# Editing a minibinder against a Campylobacter dehydrogenase domain protein

The target is the 3-hydroxyacyl-CoA dehydrogenase NAD-binding domain-containing protein from Campylobacter.

Target sequence: MKEINIIDFGLMGKQISALFYLLGYEIGVYNKSKLNIYEFEKQIKLLQRKIDFSNFNAGKINIYQHIEDLKNSLTIESLNEYLNLKKEIMQILRDNNNIVFSNSSSLSMDDLNCDFIHFFNTIYIKLIELCDSNLERFTPLKDLKKLGFHIICSKGNRGALANLLLFNEISSFF

Starting binder: VSQETSDNMLGAIRDGLTMNPNPTDGELEEVVVFAVGAFRVMGKSADDLRAYVREVLKNDPDTRRRALRILEEVLRR

In silico complex, binder last:
Amino acid sequence: MKEINIIDFGLMGKQISALFYLLGYEIGVYNKSKLNIYEFEKQIKLLQRKIDFSNFNAGKINIYQHIEDLKNSLTIESLNEYLNLKKEIMQILRDNNNIVFSNSSSLSMDDLNCDFIHFFNTIYIKLIELCDSNLERFTPLKDLKKLGFHIICSKGNRGALANLLLFNEISSFF
Amino acid sequence: VSQETSDNMLGAIRDGLTMNPNPTDGELEEVVVFAVGAFRVMGKSADDLRAYVREVLKNDPDTRRRALRILEEVLRR
């Protein structure tokens, strides 16, 4: 069974977890608090309303309350935490031989020393951004393409489109 | 923004507008908000986006009307 870890179970983390669960992955979810299974099931139903998963069998979910238990796996980081805490968590994940992709704001990516992936409102927009150098390292890419995801390849190690959309949104606000 | 990036953003917007046969106004608004930002990043006008919405939804006049109304509301913000 294909494996992936998601940290944590915030707004984006729930959606990403539901997506890979429906793609047939064994998912490891880190969440500091006890996970609410009803919220996860709700996200599954929402995603099934939008995307046809008929060619896939559902996966499995494992819940971890200690980040140190996540080992030897591809990991998507989607924490809404302070930069210093993210750095500490990233180092623990790397020390445990995880391949880490961050869904964080690309403005902080140089400080995180990890690969970049950005999901753009995953329920309504089937679009992700990856850096060119990471296309082969992000092994679930083929499964996302089967679901009709559009893939944007950026140069370097940070999301150029994510930054442009963020700057555009800020400019419109002022 | 490369042509490939523009094509992928346009494709994602098209899919978002048509993927659900009976979308809620909230679902349409999420796609329209993204589309406004994407067209600005591509250097395209609001009229270009209006035309794109009309073309994408040419066979679904009820959704088209709702999407265009939401677009005008978003553009006024």
């Amino acid at each position: 069974m294909k494996e992936i870890n998601i940290i944590d179970f915030g707004l984006m983390g729930k959606q990403i977890s539901a997506l890979f669960y429906l793609l047939g992955y064994e998912i490891g979810v880190y969440n500091k608090s006890k996970l609410n299974i009803y919220e996860f099931e709700k996200q599954i139903k929402l995603l099934q309303r939008k995307i046809d998963f008929s060619n896939f069998n559902a996966g499995k979910i494992n819940i971890y309350q200690h980040i140190e238990d996540l080992k030897n796996s591809l990991t998507i980081e989607s924490l809404n935490e302070y930069l210093n805490l993210k750095k500490e968590i990233m180092q623990i994940l790397r020390d445990n031989n995880n391949i880490v992709f961050s869904n964080s704001s690309s403005l902080s990516m140089d400080d995180l020393n990890c690969d970049f992936i950005h999901f753009f409102n995953t329920i309504y927009i089937k679009l992700i951004e990856l850096c060119d150098s990471n296309l082969e390292r992000f092994t679930p890419l083929k499964d996302l393409k089967k679901l009709g995801f559009h893939i944007i390849c950026s140069k370097g190690n940070r999301g150029a489109l994510a930054n442009l959309l963020l700057f555009n949104e800020i400019s419109s606000f002022f | 923004v490369s042509q490939e990036t523009s094509d992928n953003m346009l494709g994602a917007i098209r899919d978002g507008l048509t993927m659900n046969p009976n979308p809620t106004d909230g679902e349409l608004e999420e796609v329209v908000v993204f589309a406004v930002g994407a067209f600005r990043v591509m250097g395209k006008s609001a009229d270009d986006l209006r035309a794109y919405v009309r073309e994408v939804l040419k066979n679904d006049p009820d959704t088209r009307r709702r999407a265009l109304r939401i677009l005008e509301e978003v553009l006024r913000r």

All structures and outcomes here are computed predictions about the binding interface, not measurements.

## Histidine in place of Ala12, glutamine in place of Glu27

Binder Ala12, in helix 1, rests against target Leu127 and His150. Binder Glu27, in helix 2, forms salt bridges with target Arg49 and Lys50 and touches Tyr124. This candidate's predicted binding falls far below that of the starting design, which remains the running best. It cannot be placed confidently on the target, so crowding at position 12 and lost charge at 27 are only possible causes.

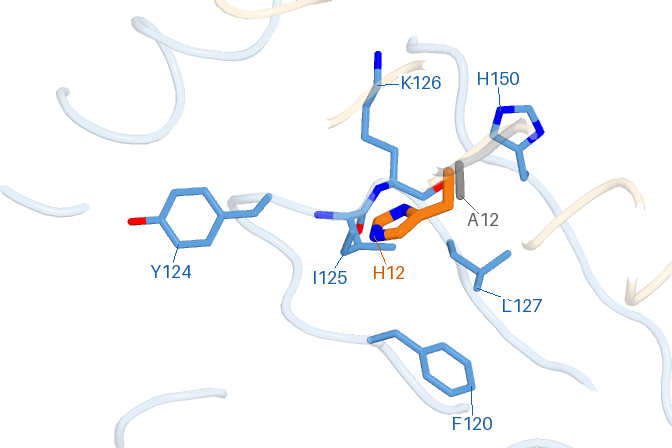
Histidine (orange) in place of Ala12 (gray), overlaid on the earlier pose, with target Leu127 and His150 (blue). In every panel, a dashed line is a polar contact in that particular model; the text follows the consensus of the predictions, so the two can differ.

## Glutamine in place of Glu27, tyrosine in place of Arg40

Binder Glu27 pairs with target Arg49 and Lys50, while binder Arg40, further along helix 2, hydrogen-bonds to target Ser172. With these edits, the binder is predicted to bind far worse. Glutamine keeps only target Tyr124, and tyrosine finds no steady partner. Either loss of polar contacts could be responsible.

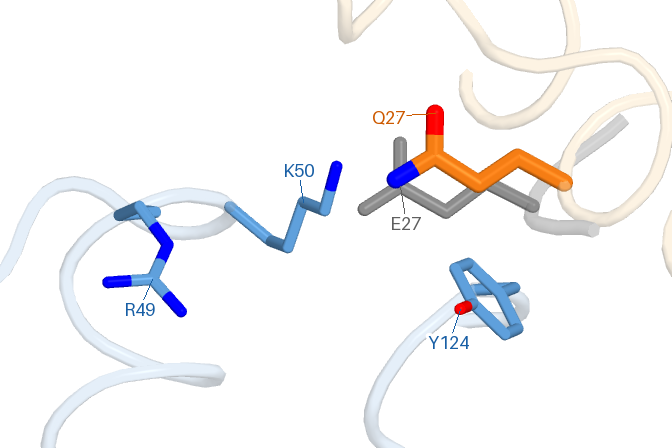
Glutamine in place of Glu27, with target Arg49, Lys50 and Tyr124.

## Histidine in place of Asn8, aspartate in place of Met19

Binder Asn8, in helix 1, touches target His150 and hydrogen-bonds to the Ile151 backbone. The binder's loop residue Met19 lies against target Lys50 and Tyr124. The modelled interaction benefits, and both edits carry forward.

Histidine keeps the backbone bond, adds a hydrogen bond to target His150 and reaches Ile152. Aspartate forms a salt bridge with target Lys126. Together these gains seem to outweigh the loss of binder Gly11's backbone bond to target His150.

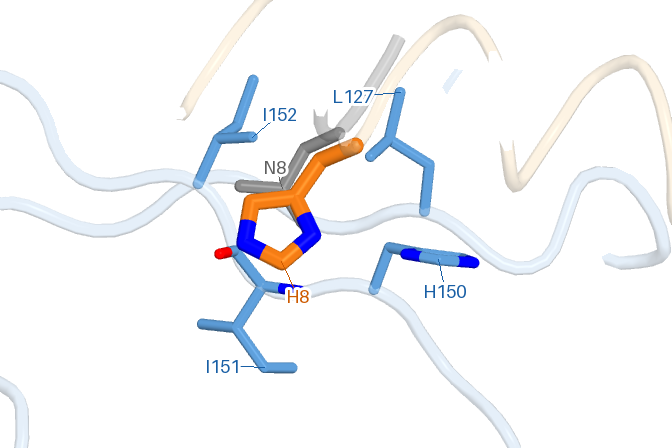
Histidine in place of Asn8, with target His150, Ile151 and Ile152.

## Phenylalanine in place of Asn20, lysine in place of Arg40

In the running best, loop residue Asn20 hydrogen-bonds to target Arg49, and binder Arg40 now leans on target Phe174. This candidate outperforms the running best in predicted binding, and both edits are kept.

Phenylalanine lies against target Arg49, Lys50 and Tyr124, lysine meets target Asn168, and binder Asp19 gains contact with target Lys50. A ring plausibly suits the tyrosine and the long carbon stems of the basic residues, though neither edit is tested alone.

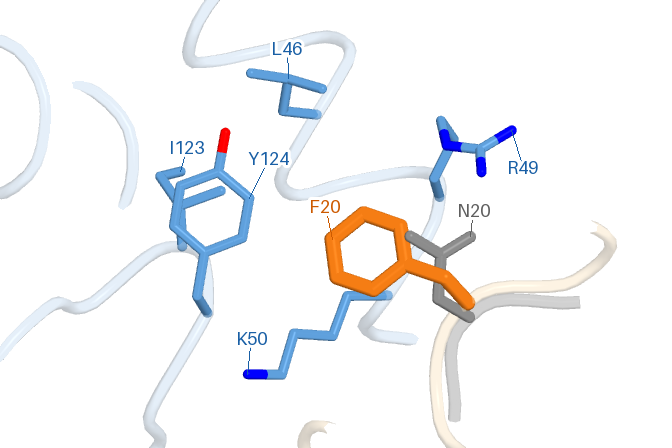
Phenylalanine in place of Asn20, with target Arg49, Lys50 and Tyr124.

## Methionine in place of His8, leucine in place of Gly37

Binder His8 hydrogen-bonds to target His150 and Ile151, while Gly37, in binder helix 2, only grazes target Leu165. If both edits are made, the binder is expected to bind about equally well, so the running best stands.

Methionine touches target His150 and Ile152 but makes neither hydrogen bond, and leucine reaches target Asn168 and Glu169. Binder Thr5 meets target Leu161, and binder Gly11 regains its backbone bond. Gains and losses may cancel.

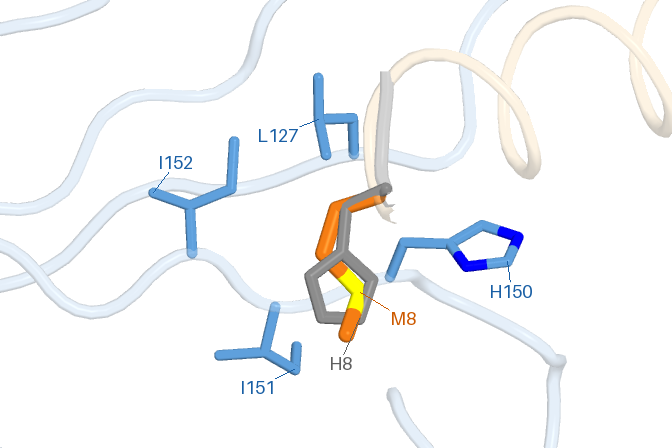
Methionine in place of His8, with target His150, Ile151 and Ile152.

## Isoleucine in place of Phe34, phenylalanine in place of Val41

On binder helix 2, Phe34 sits against target Phe120, Ile125 and Leu127, and binder Val41 against target Leu164 and Leu165. The predicted interaction suffers greatly.

The pose shifts, bringing isoleucine to target Tyr124 and Ile125 and the new phenylalanine to target Phe120 and Ile152. Binder His8 and Met9 lose contacts. The original arrangement of large and small side chains probably helps seat the binder.

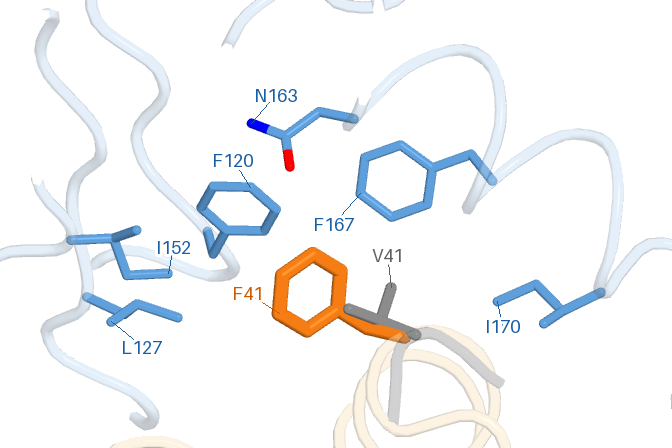
Phenylalanine in place of Val41, with the old binder overlaid on the new pose, near target Phe120 and Ile152.

## Tryptophan in place of Pro21, phenylalanine in place of Val31

The backbone of binder loop residue Pro21 hydrogen-bonds to target Arg49, and Val31, in binder helix 2, touches target Ile125. This candidate underperforms the running best in computed binding.

Phenylalanine adds contact with target Tyr124, but tryptophan only brushes Arg49, and binder Asp19 and Phe20 each lose a contact. Disturbing the loop may cost more than the added ring supplies.

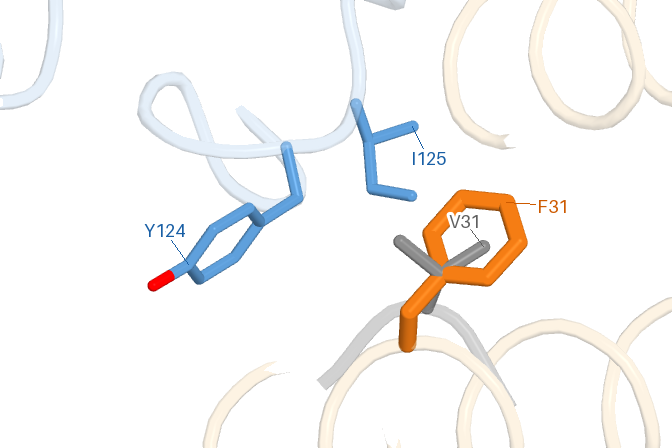
Phenylalanine in place of Val31, with target Tyr124 and Ile125.

## Histidine in place of Asp15, leucine in place of Phe20

Binder Asp15, in helix 1, hydrogen-bonds to target His150, and binder Phe20 covers target Arg49, Lys50 and Tyr124. With these edits, binding is predicted to be far worse.

Histidine instead bonds to the target's Tyr124 backbone and touches Ile125 and Lys126, while leucine misses Arg49. Binder Asp19 loses its salt bridge to target Lys126, and new contacts elsewhere apparently cannot compensate.

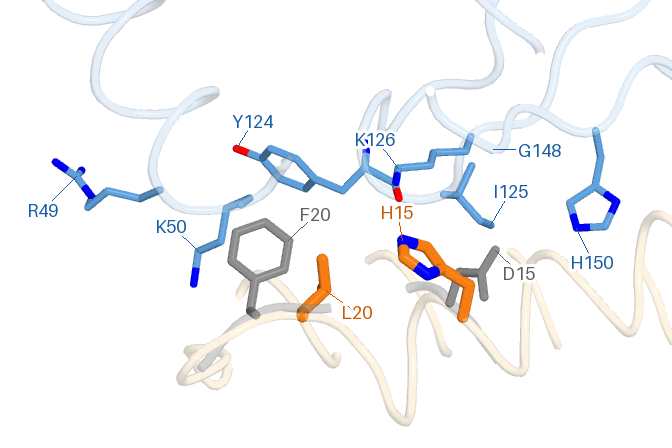
Leucine in place of Phe20 and histidine in place of Asp15, with target Arg49, Tyr124, Lys126 and His150.

## Phenylalanine in place of His8, alanine in place of Val41

Binder His8 hydrogen-bonds to target His150 and Ile151, and binder Val41 contacts target Leu164 and Leu165. The modelled interaction suffers badly. Phenylalanine lies along target His150 to Ile152 without hydrogen bonds, and alanine reaches only Leu164. Since the earlier methionine candidate tolerates losing those bonds, reduced packing at position 41 may matter here.

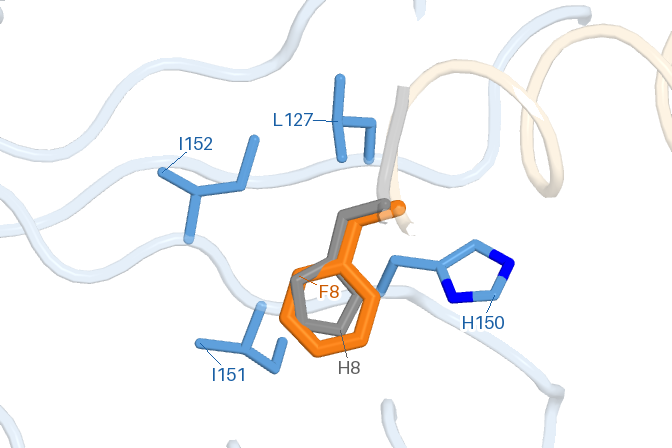
Phenylalanine in place of His8, with target His150, Ile151 and Ile152.

## Arginine in place of Met9, isoleucine in place of Glu30

Binder Met9, in helix 1, touches target Leu161, and binder Glu30, in helix 2, touches target Tyr124. This candidate's predicted binding trails the running best by a wide margin. No reliable pose emerges to explain why, though a charged arginine beside a leucine could be unfavorable.

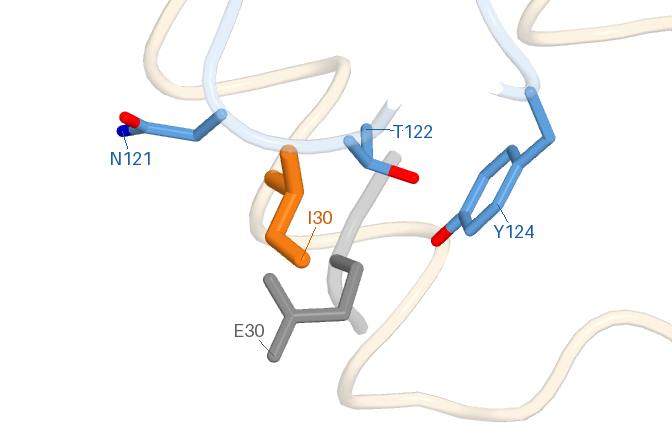
Isoleucine in place of Glu30, with target Asn121, Thr122 and Tyr124.

## Alanine in place of Pro21, tyrosine in place of Lys40

Binder Pro21 bonds through its backbone to target Arg49, and binder Lys40 rests on target Asn168. If both are replaced, the binder is expected to bind far worse. Alanine has no lasting target contact, and tyrosine moves to target Phe174. Proline's rigidity may hold the loop in position, although tyrosine could share the blame.

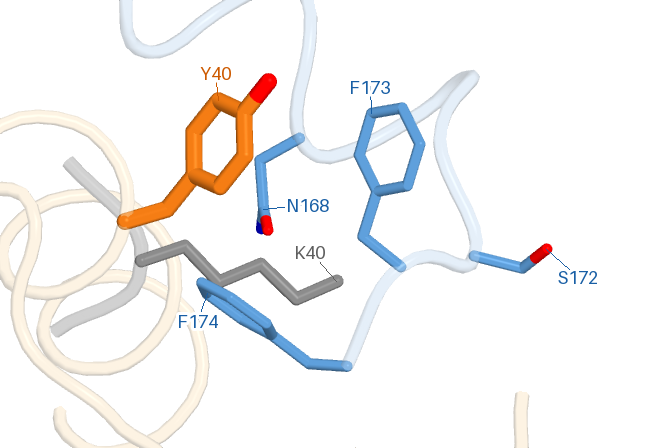
Tyrosine in place of Lys40, with target Asn168 and Phe174.

## Arginine in place of Glu27, leucine in place of Val41

Binder Glu27 pairs with target Arg49 and touches Tyr124, while binder Val41 meets target Leu164 and Leu165. The computed interaction suffers severely. Leucine keeps both neighbors, and arginine hydrogen-bonds to target Tyr124 but brings a positive charge close to Arg49. Repulsion is a likely contributor.

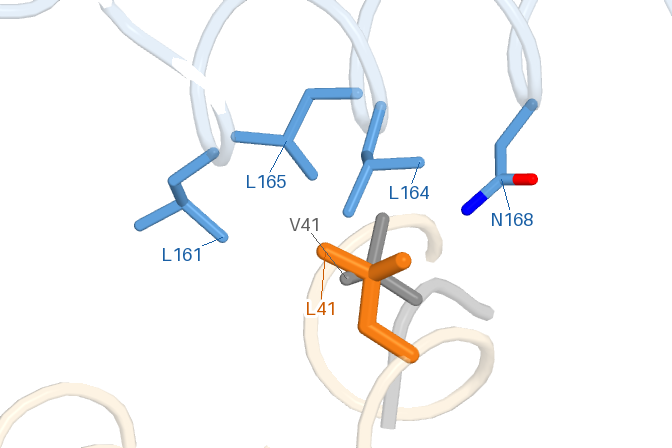
Leucine in place of Val41, with target Leu164 and Leu165.

## Aspartate in place of Glu27, lysine in place of Gly37

Binder Glu27 contacts target Arg49 and Tyr124, whereas binder Gly37 scarcely reaches target Leu165. This candidate's predicted binding surpasses that of the running best, and both edits carry forward.

Aspartate preserves the salt bridge to target Arg49 and adds a hydrogen bond to Tyr124. Lysine makes a new salt bridge with target Glu169. Each complements the local charge, so either or both may account for the gain.

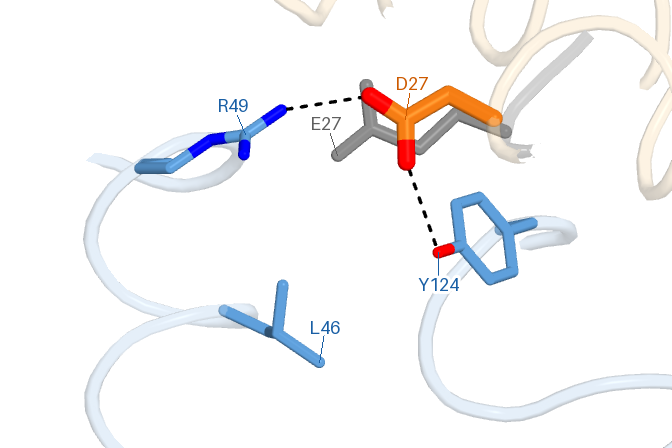
Aspartate in place of Glu27, with target Arg49 and Tyr124.

## Lysine in place of Asp19, glutamate in place of Val41

Binder Asp19 touches target Lys50 and pairs with Lys126. Binder Val41 now contacts target Leu164, Leu165 and Asn168. With these edits, the binder is predicted to bind worse.

Lysine finds no stable partner, while glutamate stays against both leucines and hydrogen-bonds to target Asn168. The lost salt bridge and a charge on a hydrophobic patch are both plausible costs.

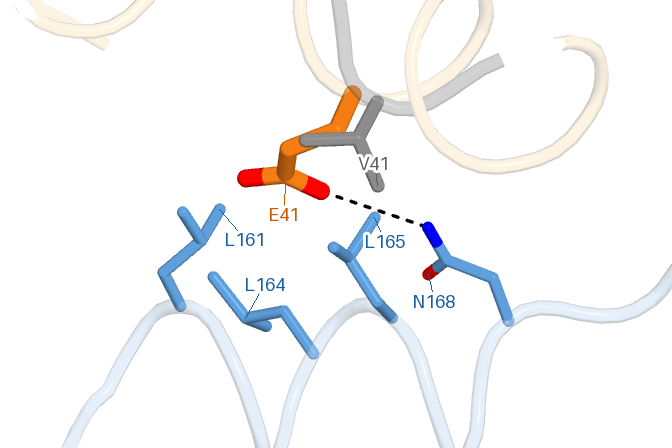
Glutamate in place of Val41, with target Leu164, Leu165 and Asn168.

## Tyrosine in place of His8, leucine in place of Asp27

Binder His8 hydrogen-bonds to target His150, and binder Asp27 makes polar contacts with target Arg49 and Tyr124. The predicted interaction suffers heavily. Tyrosine still touches target His150 and Ile152, and leucine touches Tyr124, but the polar bonds vanish, which probably contributes. Binder Val36 and Lys40 also lose contact with target Phe174.

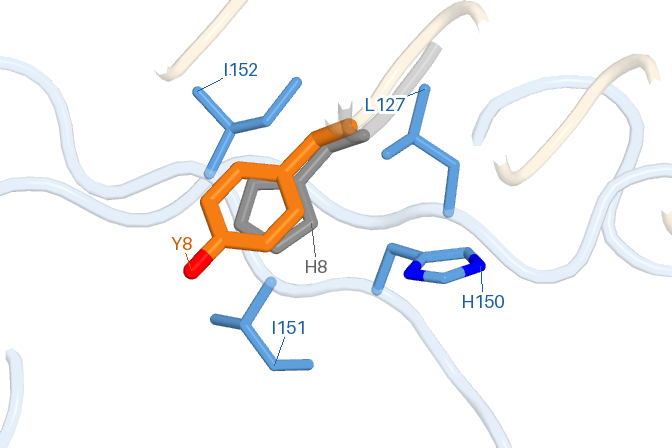
Tyrosine in place of His8, with target His150 and Ile152.

## Methionine in place of Ala12, tryptophan in place of Asp27

Binder Ala12 lightly touches target Ile125, Lys126, Leu127 and His150, while binder Asp27 holds target Arg49 and Tyr124. This candidate greatly underperforms the running best in modelled binding. Its pose is too uncertain to assign contacts, but added bulk and the missing negative charge are reasonable suspects.

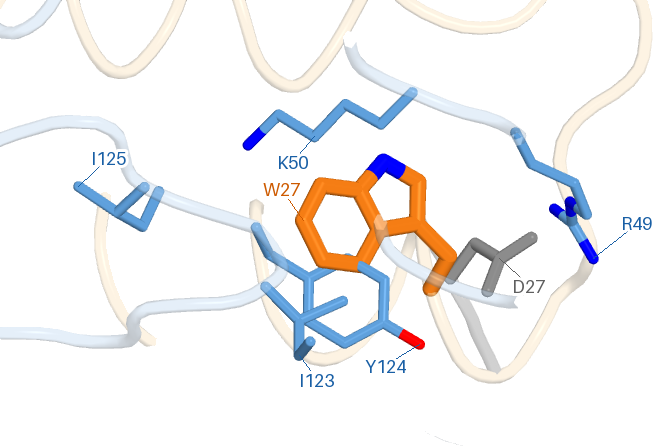
Tryptophan in place of Asp27, overlaid on the earlier pose, with target Arg49 and Tyr124.

## The final design and what the predictions favor

The overall best carries His8, Asp19, Phe20, Asp27, Lys37 and Lys40. It has a confidently modelled interface and is predicted to bind far better than the start.

Final binder: VSQETSDHMLGAIRDGLTDFPNPTDGDLEEVVVFAVKAFKVMGKSADDLRAYVREVLKNDPDTRRRALRILEEVLRR

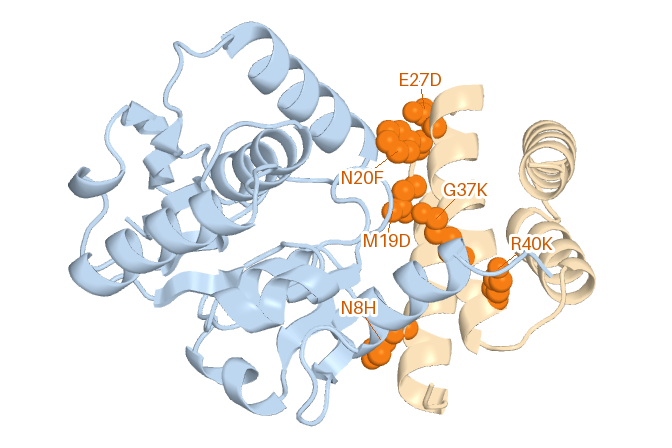
The final complex, with the target pale blue, the binder pale orange and the changed side chains as orange spheres.

Because the edits come in pairs, preferences at single positions are inferences. The predictions favor matched charges: aspartate at binder position 19 for target Lys126, an acid at 27 for target Arg49, and lysine at 37 for target Glu169. They also favor histidine at 8 beside target His150, though methionine may serve, phenylalanine at 20 against target Arg49, Lys50 and Tyr124, and lysine at 40 near target Asn168 and Phe174.

Hydrophobic contact comes from binder Met9 on target Leu161, binder Val31 and Phe34 around target Ile125, and binder Val41 on target Leu164 and Leu165. The predictions favor keeping these, along with binder Pro21. They argue against removing the acid at 27, enlarging the alanine at 12, putting tyrosine at 40, or changing size or charge at 41.